Q: The target is DNA polymerase III subunit beta from Desulforamulus profundi, possibly just one domain: MVKTNVVKKDINKIIQALQQKNIRVNYIVLYGSHAKEKAEKDSDIDIAVISPDFGQDPLNDSKLVYKSIFTLDIEPNFDVKTYSPEEFEKSDHFLCKK

The starting design is an 82-residue minibinder: QEEEEEEEERKLFFLIVPFSDENPEEGEPHFAEFYYDPNASYEENIERFRREMEEAVEESGNEELAALFEKLLREFEAFLRQ

The two are predicted to dock like this:
């Protein structure tokens, strides 16, 4: 079973990879039921990555995070959302919806 | 006391890695976690959220976490009302 500590290690790796690309990371928010480690390898884990370096080209922002994840050989499938801090403060939809 | 190793059907609502401006090592990031109880009342879950987040802000000394938690509280309220 995937434990929360394993996901935390993956998150730290993602932060380090982004920082090496000069992307400042303010927050990463892991959410939804998949974060509980019921992510059985075939489940997506939802994350929001908040960076002051994001927001100008949202499609490219998420691809950058995805490329960093790919380079790290991280096993879980992450469903990535990217936000600038301003976009994140305005966002009302990243947690709700059932 | 025994915080039950059993899940108690608690579900992770969020996990935050706050500002990583000091250093990137895993041992340094301060994770804030909140698990809600789908069997608890709306008010009970809100009170727990407020209490746990206030404790996290005090421990970290980071006022930016307070603003983040305020936003997450609004998202949590909307989530519970679905």
């Amino acid at each position: 079973m995937v434990k929360t500590n394993v996901v935390k290690k993956d998150i730290n790796k993602i932060i380090q990879a982004l920082q090496q690309k000069n992307i400042r990371v303010n927050y990463i928010v892991l959410y939804g039921s998949h974060a509980k480690e019921k992510a059985e390898k075939d489940s997506d884990i939802d994350i929001a990555v908040i960076s002051p370096d994001f927001g100008q080209d949202p499609l490219n922002d998420s691809k950058l995070v995805y490329k960093s994840i790919f380079t790290l050989d991280i096993e879980p499938n992450f469903d990535v959302k990217t936000y600038s801090p301003e976009e994140f403060e305005k966002s009302d939809h990243f947690l709700c919806k059932k | 006391q025994e915080e039950e190793e059993e899940e108690e059907e608690r579900k992770l609502f969020f996990l935050i890695v706050p500002f990583s401006d000091e250093n990137p090592e895993e041992g340094e990031p301060h994770f804030a976690e909140f698990y809600y109880d789908p069997n608890a009342s709306y008010e009970e879950n809100i009170e727990r959220f407020r209490r746990e987040m206030e404790e996290a802000v005090e421990e970290s000394g980071n006022e930016e976490l307070a603003a983040l938690f305020e936003k997450l509280l609004r998202e949590f309220e909307a989530f519970l009302r679905q």

How does it sit?

A: All structures and binding effects here come from computation, not experiment. The binder's first strand pairs with a target strand, with backbone hydrogen bonds from binder Leu15 to target Leu30 and binder Val17 to target Ile28. Its second strand meets the target helix around Lys8, while its second helix rests against target Tyr27, Phe88, Phe94 and Leu95.

Q: What does Ser20→Tyr + Glu75→Lys do to this binder?

A: It is predicted to be harmful, so the start remains the current lead. Loop residue 20 gains a hydrogen bond to target Gln19. On the second helix, Glu75 lies near the like-charged target Asp92, and lysine turns that into a salt bridge. However, it gives up packing on target Phe94 and Leu95, and the binder shifts. The lost packing may outweigh the new polar contacts.

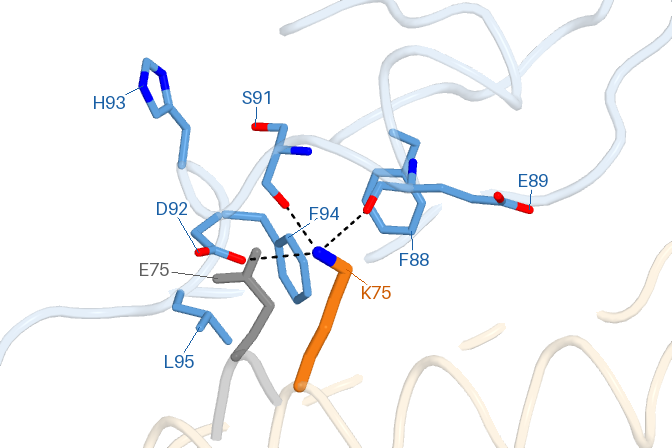
Glu75→Lys near target Asp92, Phe94 and Leu95, with the old side chain gray, the new one orange and target residues blue. Here and below, any dashes link polar atoms that lie close in one sampled model; the text goes by what most predictions agree on, which may be fewer bonds.

Q: And Phe13→Leu + Leu15→Val, in the first strand?

A: The predicted effect is neutral, and neither is kept. Leucine at 13 still packs against target Leu95. Valine at 15 loses contact with target Lys8 and Leu30, backbone bond included, and only grazes Ile28. The contacts don't explain why this costs so little.

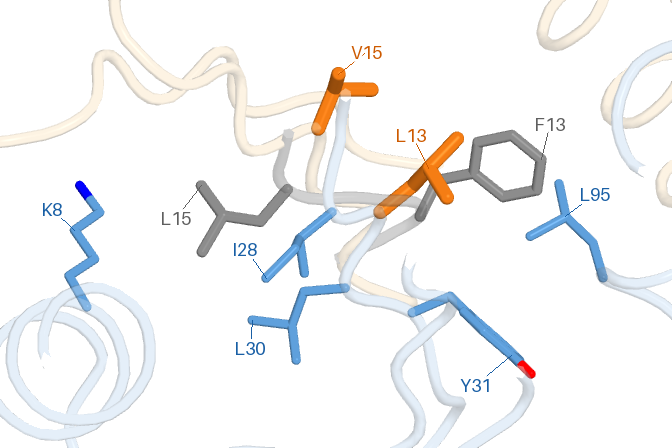
Phe13→Leu + Leu15→Val beside target Lys8, Ile28, Leu30 and Leu95.

Q: What about Ser60→Thr + Glu75→Asp?

A: This pair is predicted to be helpful and becomes the current lead. Position 60, in the first helix, has no lasting target contact either way. The shorter Asp75 keeps target Leu95, leaves Phe94 and no longer crowds Asp92. Less repulsion may contribute, though lysine also removed it without an overall gain, and neither mutation appears alone.

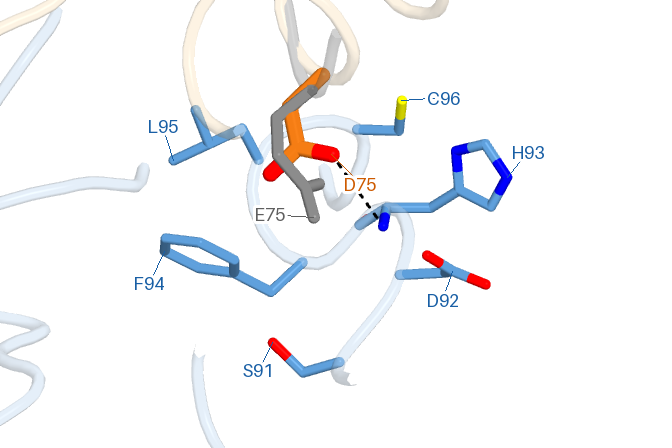
Glu75→Asp with target Asp92, Phe94 and Leu95.

Q: How does Phe19→Gln + Ala78→Arg fare?

A: It is predicted to be beneficial, and both are carried forward. Loop position 19 has no stable target contact in the current lead or as glutamine. On the second helix, Ala78 only brushes target His93 and Cys96, whereas the long, positive arginine forms a salt bridge with Asp92. Binder Phe79 also gains packing on target Cys96. Either contact could contribute.

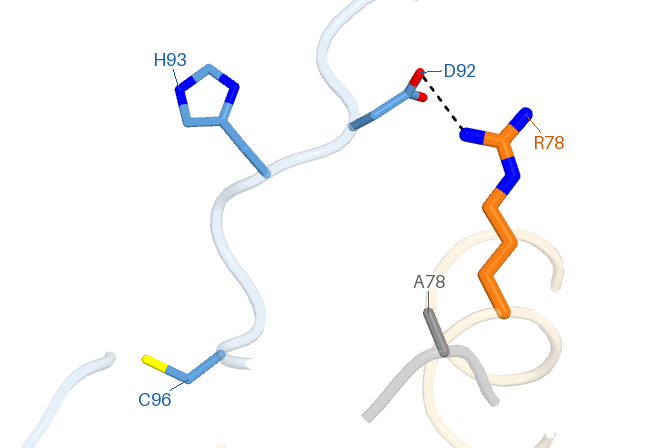
Ala78→Arg with target Asp92, His93 and Cys96.

Q: And the loop mutations Glu7→Met + Pro29→Leu?

A: They are predicted to be deleterious and are dropped. Neither residue at 7 holds a target contact here, and leucine at 29 touches target Asn12 and Ile15 just as proline does. Losing proline's rigidity might matter, but the contacts offer no explanation.

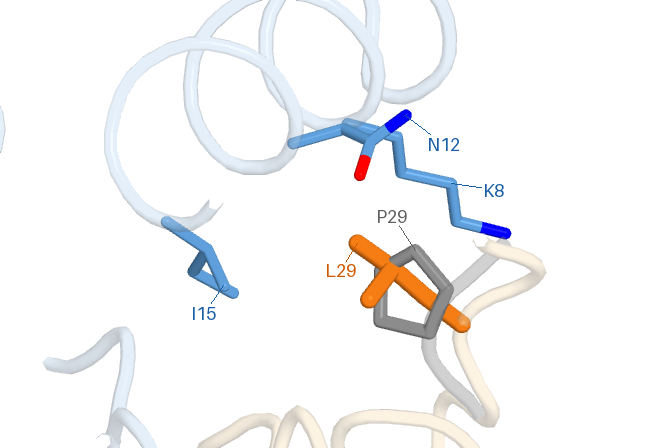
Pro29→Leu beside target Asn12 and Ile15.

Q: What comes of Leu12→Ile + Lys71→Ile + Leu80→Met?

A: The trio is predicted to be very harmful. In the first strand, Ile12 gains packing on target Cys96. On the second helix, Ile71 still touches target Phe88 and Glu89 but cannot replace lysine's hydrogen bonds to the backbone of Phe88 and Ser91. Met80 loses a backbone bond to target Lys98, and binder Lys11 loses its salt bridge with target Glu37. These polar losses plausibly add up.

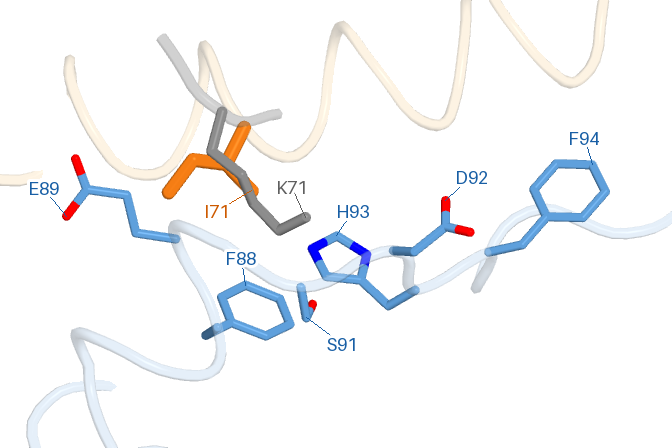
Lys71→Ile with target Phe88, Glu89 and Ser91.

Q: What about Phe13→Tyr + Phe14→Tyr?

A: This round is predicted to be harmful. The current lead's first strand sits one residue out of step with the start, so binder Phe14 now pairs with target Leu30, and binder Ile16 with target Ile28. Tyr14 keeps that pairing and hydrogen-bonds to target Thr4, but loses Ala35. Tyr13 retains target Val29 and Tyr31 while trading Leu95 for Cys96. Its hydroxyl may fit poorly in this hydrophobic patch.

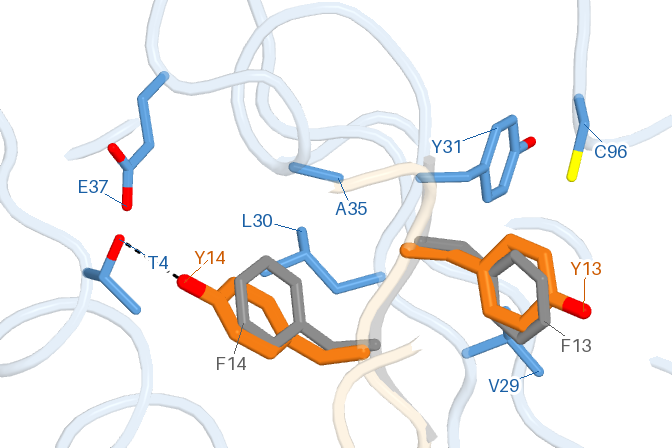
Phe13→Tyr + Phe14→Tyr among target Thr4, Val29, Leu30, Tyr31 and Cys96.

Q: And Phe13→Leu + Ile16→Val?

A: The prediction is strongly deleterious. Leu13 gives up packing on target Val29, Tyr31 and Leu95. Val16 loses target Ile11 and the backbone bond to Ile28, and the salt bridge to target Glu37 disappears too. Smaller side chains seem to loosen the strand in this alignment, although the starting design tolerated Leu13.

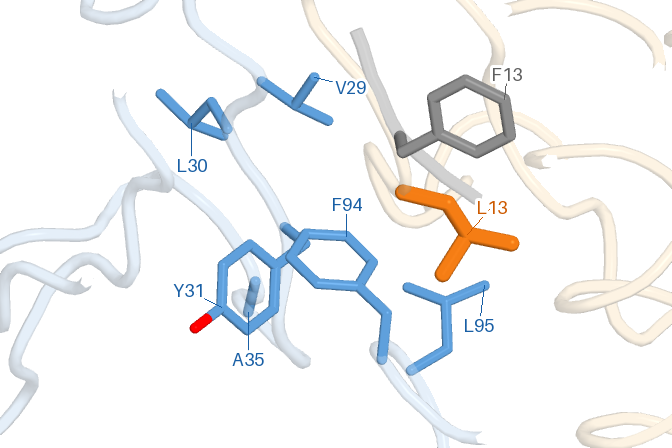
Phe13→Leu with target Val29, Leu30, Tyr31 and Leu95.

Q: How about Asp75→Asn + Phe79→Thr + Leu80→Val, on the second helix?

A: These are predicted to be severely harmful. No reliable binding arrangement emerges, so the new contacts are unknown. In the current lead, Asp75 lightly touches target Phe94 and Leu95, Phe79 packs on Cys96, Lys97 and Lys98, and Leu80 has a backbone bond to Lys98. Threonine and valine are smaller and, being beta-branched, poorer helix formers, which could undermine this end.

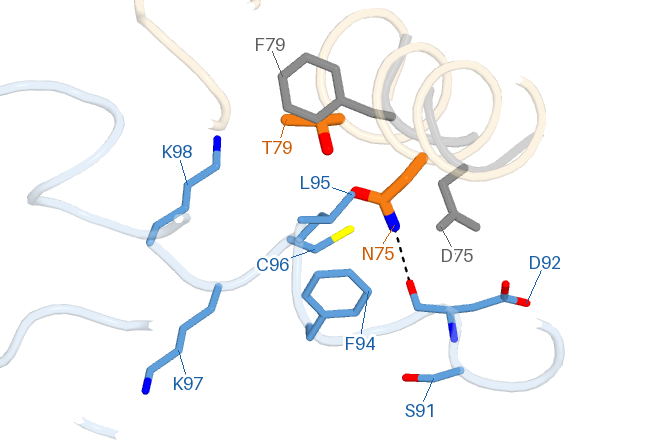
Asp75→Asn + Phe79→Thr near target Phe94, Leu95, Cys96 and Lys98.

Q: What does Lys11→Met + Arg78→Lys do?

A: It is predicted to be deleterious. Lys78 preserves the salt bridge with target Asp92. In the first strand, uncharged Met11 loses both packing and the salt bridge with target Glu37, and only skims Gly32. That missing charge is a likely cause, though binder Phe79 also leaves target Lys98.

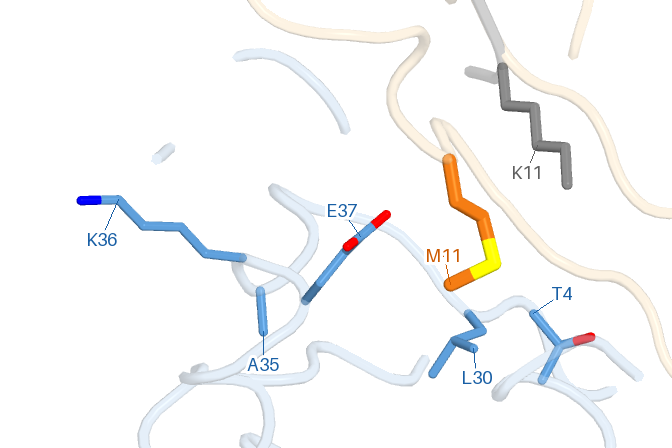
Lys11→Met with target Ala35, Lys36 and Glu37.

Q: And Leu15→Val + Leu68→Lys?

A: The pair is predicted to be highly harmful, leaving no dependable model of the complex. Both leucines normally lie against target Tyr27, and Leu68, on the second helix, also covers Phe88. Shortening one and charging the other probably spoils this aromatic patch.

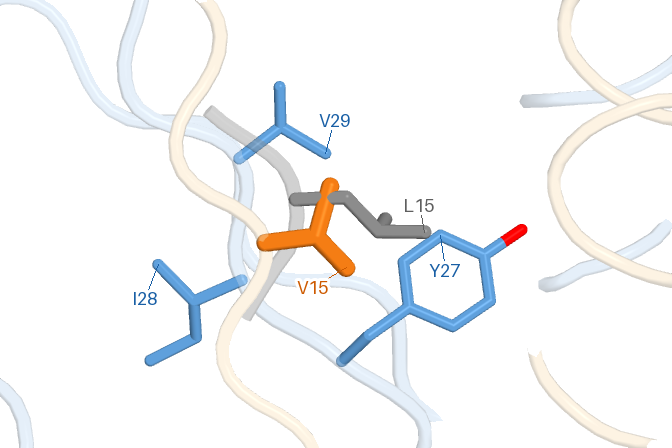
Leu15→Val beside target Tyr27, Ile28 and Val29.

Q: What about Phe31→Asp + Leu72→Met?

A: A strongly deleterious effect is predicted. In the second strand, Phe31 packs on target Lys8 and Ile11. Aspartate gains a salt bridge with Lys8 but abandons Ile11, and binder Ile16 loses its packing on target Ile28. Met72, on the second helix, adds only a faint touch on target Leu95. A charge pair seems a poor substitute for the ring's hydrophobic cover.

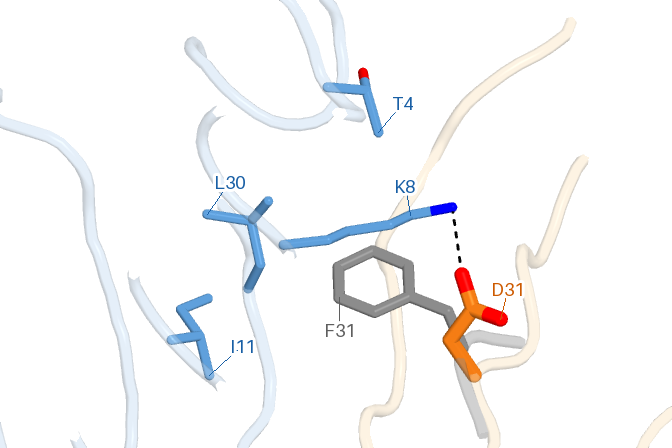
Phe31→Asp with target Lys8 and Ile11.

Q: How does Lys11→Tyr + Gln82→Leu fare?

A: It is predicted to be very harmful, and the binder cannot be placed with confidence. The terminal Gln82 only brushes target Lys97 and Lys98, whereas Lys11 pairs with Glu37. Tyrosine, like methionine, lacks the positive charge, making position 11 the likelier cause.

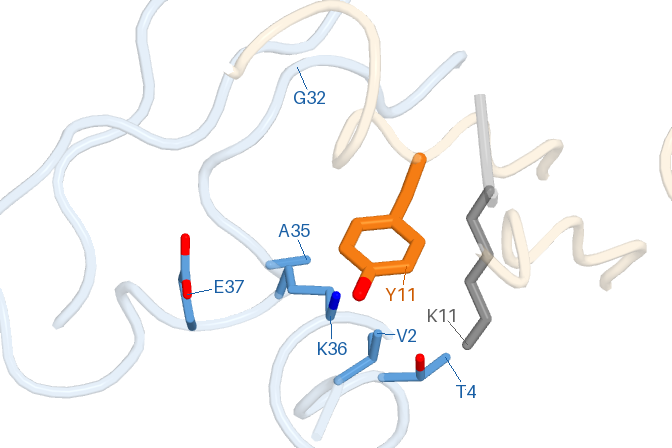
Lys11→Tyr near target Ala35, Lys36 and Glu37.

Q: And Phe13→Tyr + Ile16→Val?

A: This combination is predicted to be severely deleterious. The binder shifts, leaving Tyr13 in slight contact with target Leu30 and Tyr31. Val16 again loses target Ile11 and the backbone bond to Ile28, and the bridge to target Glu37 breaks. Both Val16 variants behave alike, which casts suspicion on valine, but both also alter position 13.

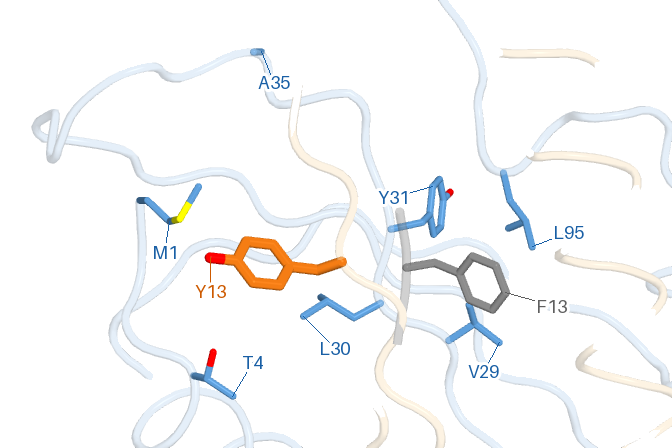
Phe13→Tyr with target Val29, Leu30, Tyr31 and Leu95.

Q: What comes of Phe13→Leu + Phe14→Leu + Pro18→Ile?

A: They are predicted to be highly deleterious. Leu13 keeps only glancing contacts, and Leu14 moves from target Thr4, Leu30 and Ala35 to Tyr31, Phe94 and Leu95. Loop residue 18 loses target Ile15 and Val25. Binder Leu15 takes over the backbone bond to target Leu30, as in the start, suggesting that the strand has slipped back.

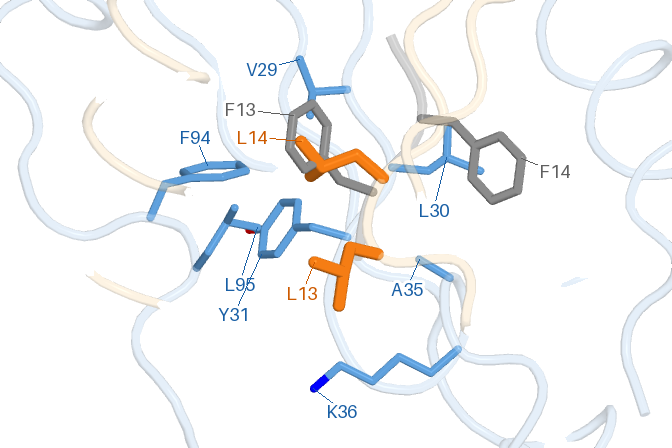
Phe13→Leu + Phe14→Leu among target Leu30, Tyr31, Phe94 and Leu95.

Q: What about Phe13→Leu + Pro24→Leu + Tyr36→Gln?

A: This round is predicted to be very harmful. Leu13 exchanges its usual patch for target Leu30, loop residue 24 leaves target Gln19, and second-strand residue 36 leaves target Lys98. The binder moves, and its Phe14 no longer pairs with target Leu30. The strand again appears to slip, though no single mutation can be blamed.

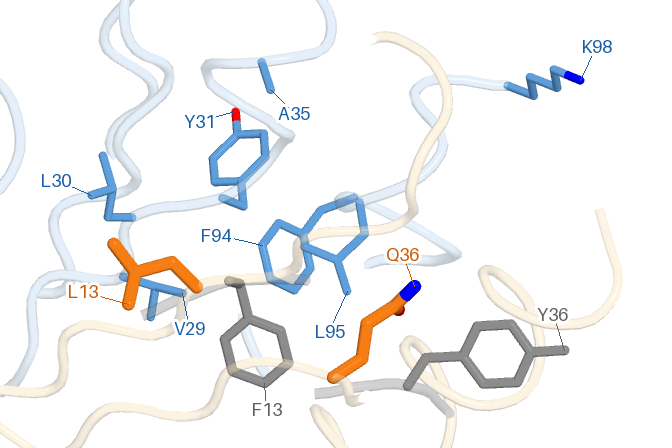
Phe13→Leu + Tyr36→Gln with target Leu30, Tyr31, Leu95 and Lys98.

Q: And Lys11→Arg + Phe14→Tyr + Phe76→Tyr?

A: The set is predicted to be helpful and becomes the current lead. Arg11 keeps the salt bridge with target Glu37, and its broader charged group adds a hydrogen bond to the backbone of Ala35. Tyr14 loses target Thr4 but retains Leu30 and Ala35. Position 76, on the second helix, grazes target Leu95 either way, while binder Leu12 now packs on it. Arginine is a plausible contributor, and Tyr14 looks acceptable alongside Phe13.

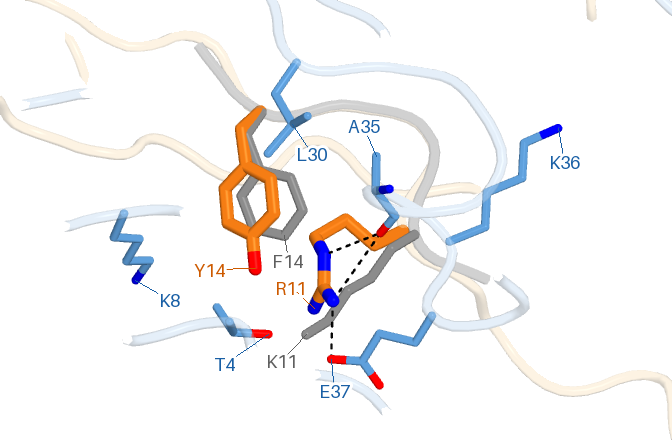
Lys11→Arg + Phe14→Tyr with target Leu30, Ala35 and Glu37.

Q: How does Leu15→Val + Asn62→Asp fare?

A: It is predicted to be strongly harmful and is not kept. Loop position 62 has no lasting target contact in either form. Val15 only skims target Tyr27, where leucine packs, and binder Leu12, Phe13 and Pro29 lose target Leu95, Phe94 and Ile15, respectively. Valine was tolerated in the start, so leucine's reach may matter specifically in the newer strand alignment.

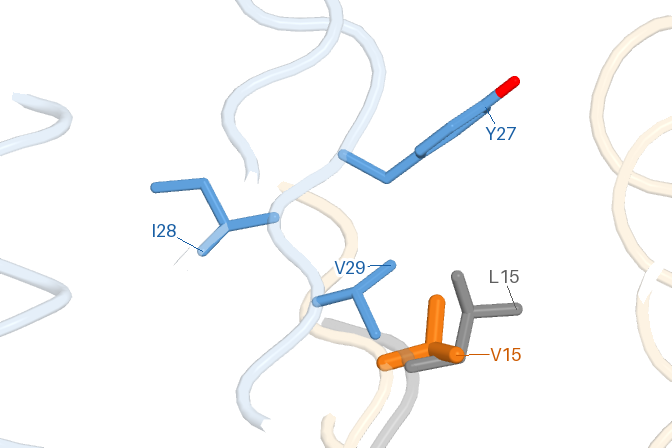
Leu15→Val with target Tyr27 and Ile28.

Q: Which design is best overall?

A: The current lead, which is predicted to bind far better than the start and has a confidently modelled interface. It carries Lys11→Arg + Phe14→Tyr + Phe19→Gln + Ser60→Thr + Glu75→Asp + Phe76→Tyr + Ala78→Arg.

Its sequence is: QEEEEEEEERRLFYLIVPQSDENPEEGEPHFAEFYYDPNASYEENIERFRREMEEAVEETGNEELAALFEKLLRDYERFLRQ

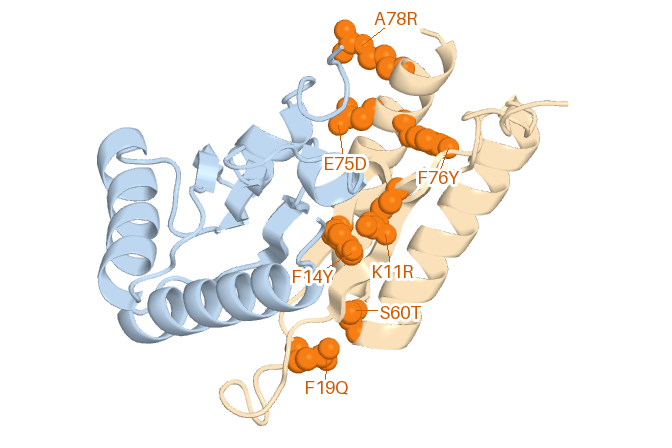
The whole final complex, with the target pale blue, the binder pale orange and side chains that differ from the start as orange spheres.

Q: What does this target want from a binder?

A: The predictions favor a strand paired through binder positions 14 and 16 with target Leu30 and Ile28. Along it, they favor a positive residue at 11 for target Glu37, phenylalanine at 13 for target Val29, Tyr31, Phe94 and Leu95, an aromatic ring at 14, leucine at 15 for target Tyr27, and isoleucine at 16. Binder Pro18, Pro29 and Phe31 cover the neighboring target helix.

On the second helix, they favor hydrophobic Leu68, Leu72 and Phe79 against target Tyr27, Phe88, Phe94 and Leu95, with binder Lys71 donating hydrogen bonds to the target backbone. Binder Asp75 and Arg78 accompany gains, but neither holds a steady contact in the final model.

Since the mutations come in groups, individual preferences remain inferences. Overall, the predictions argue against shrinking the strand's hydrophobic side chains, removing the charge at 11, placing charges at 31 or 68, or trading packing for a salt bridge.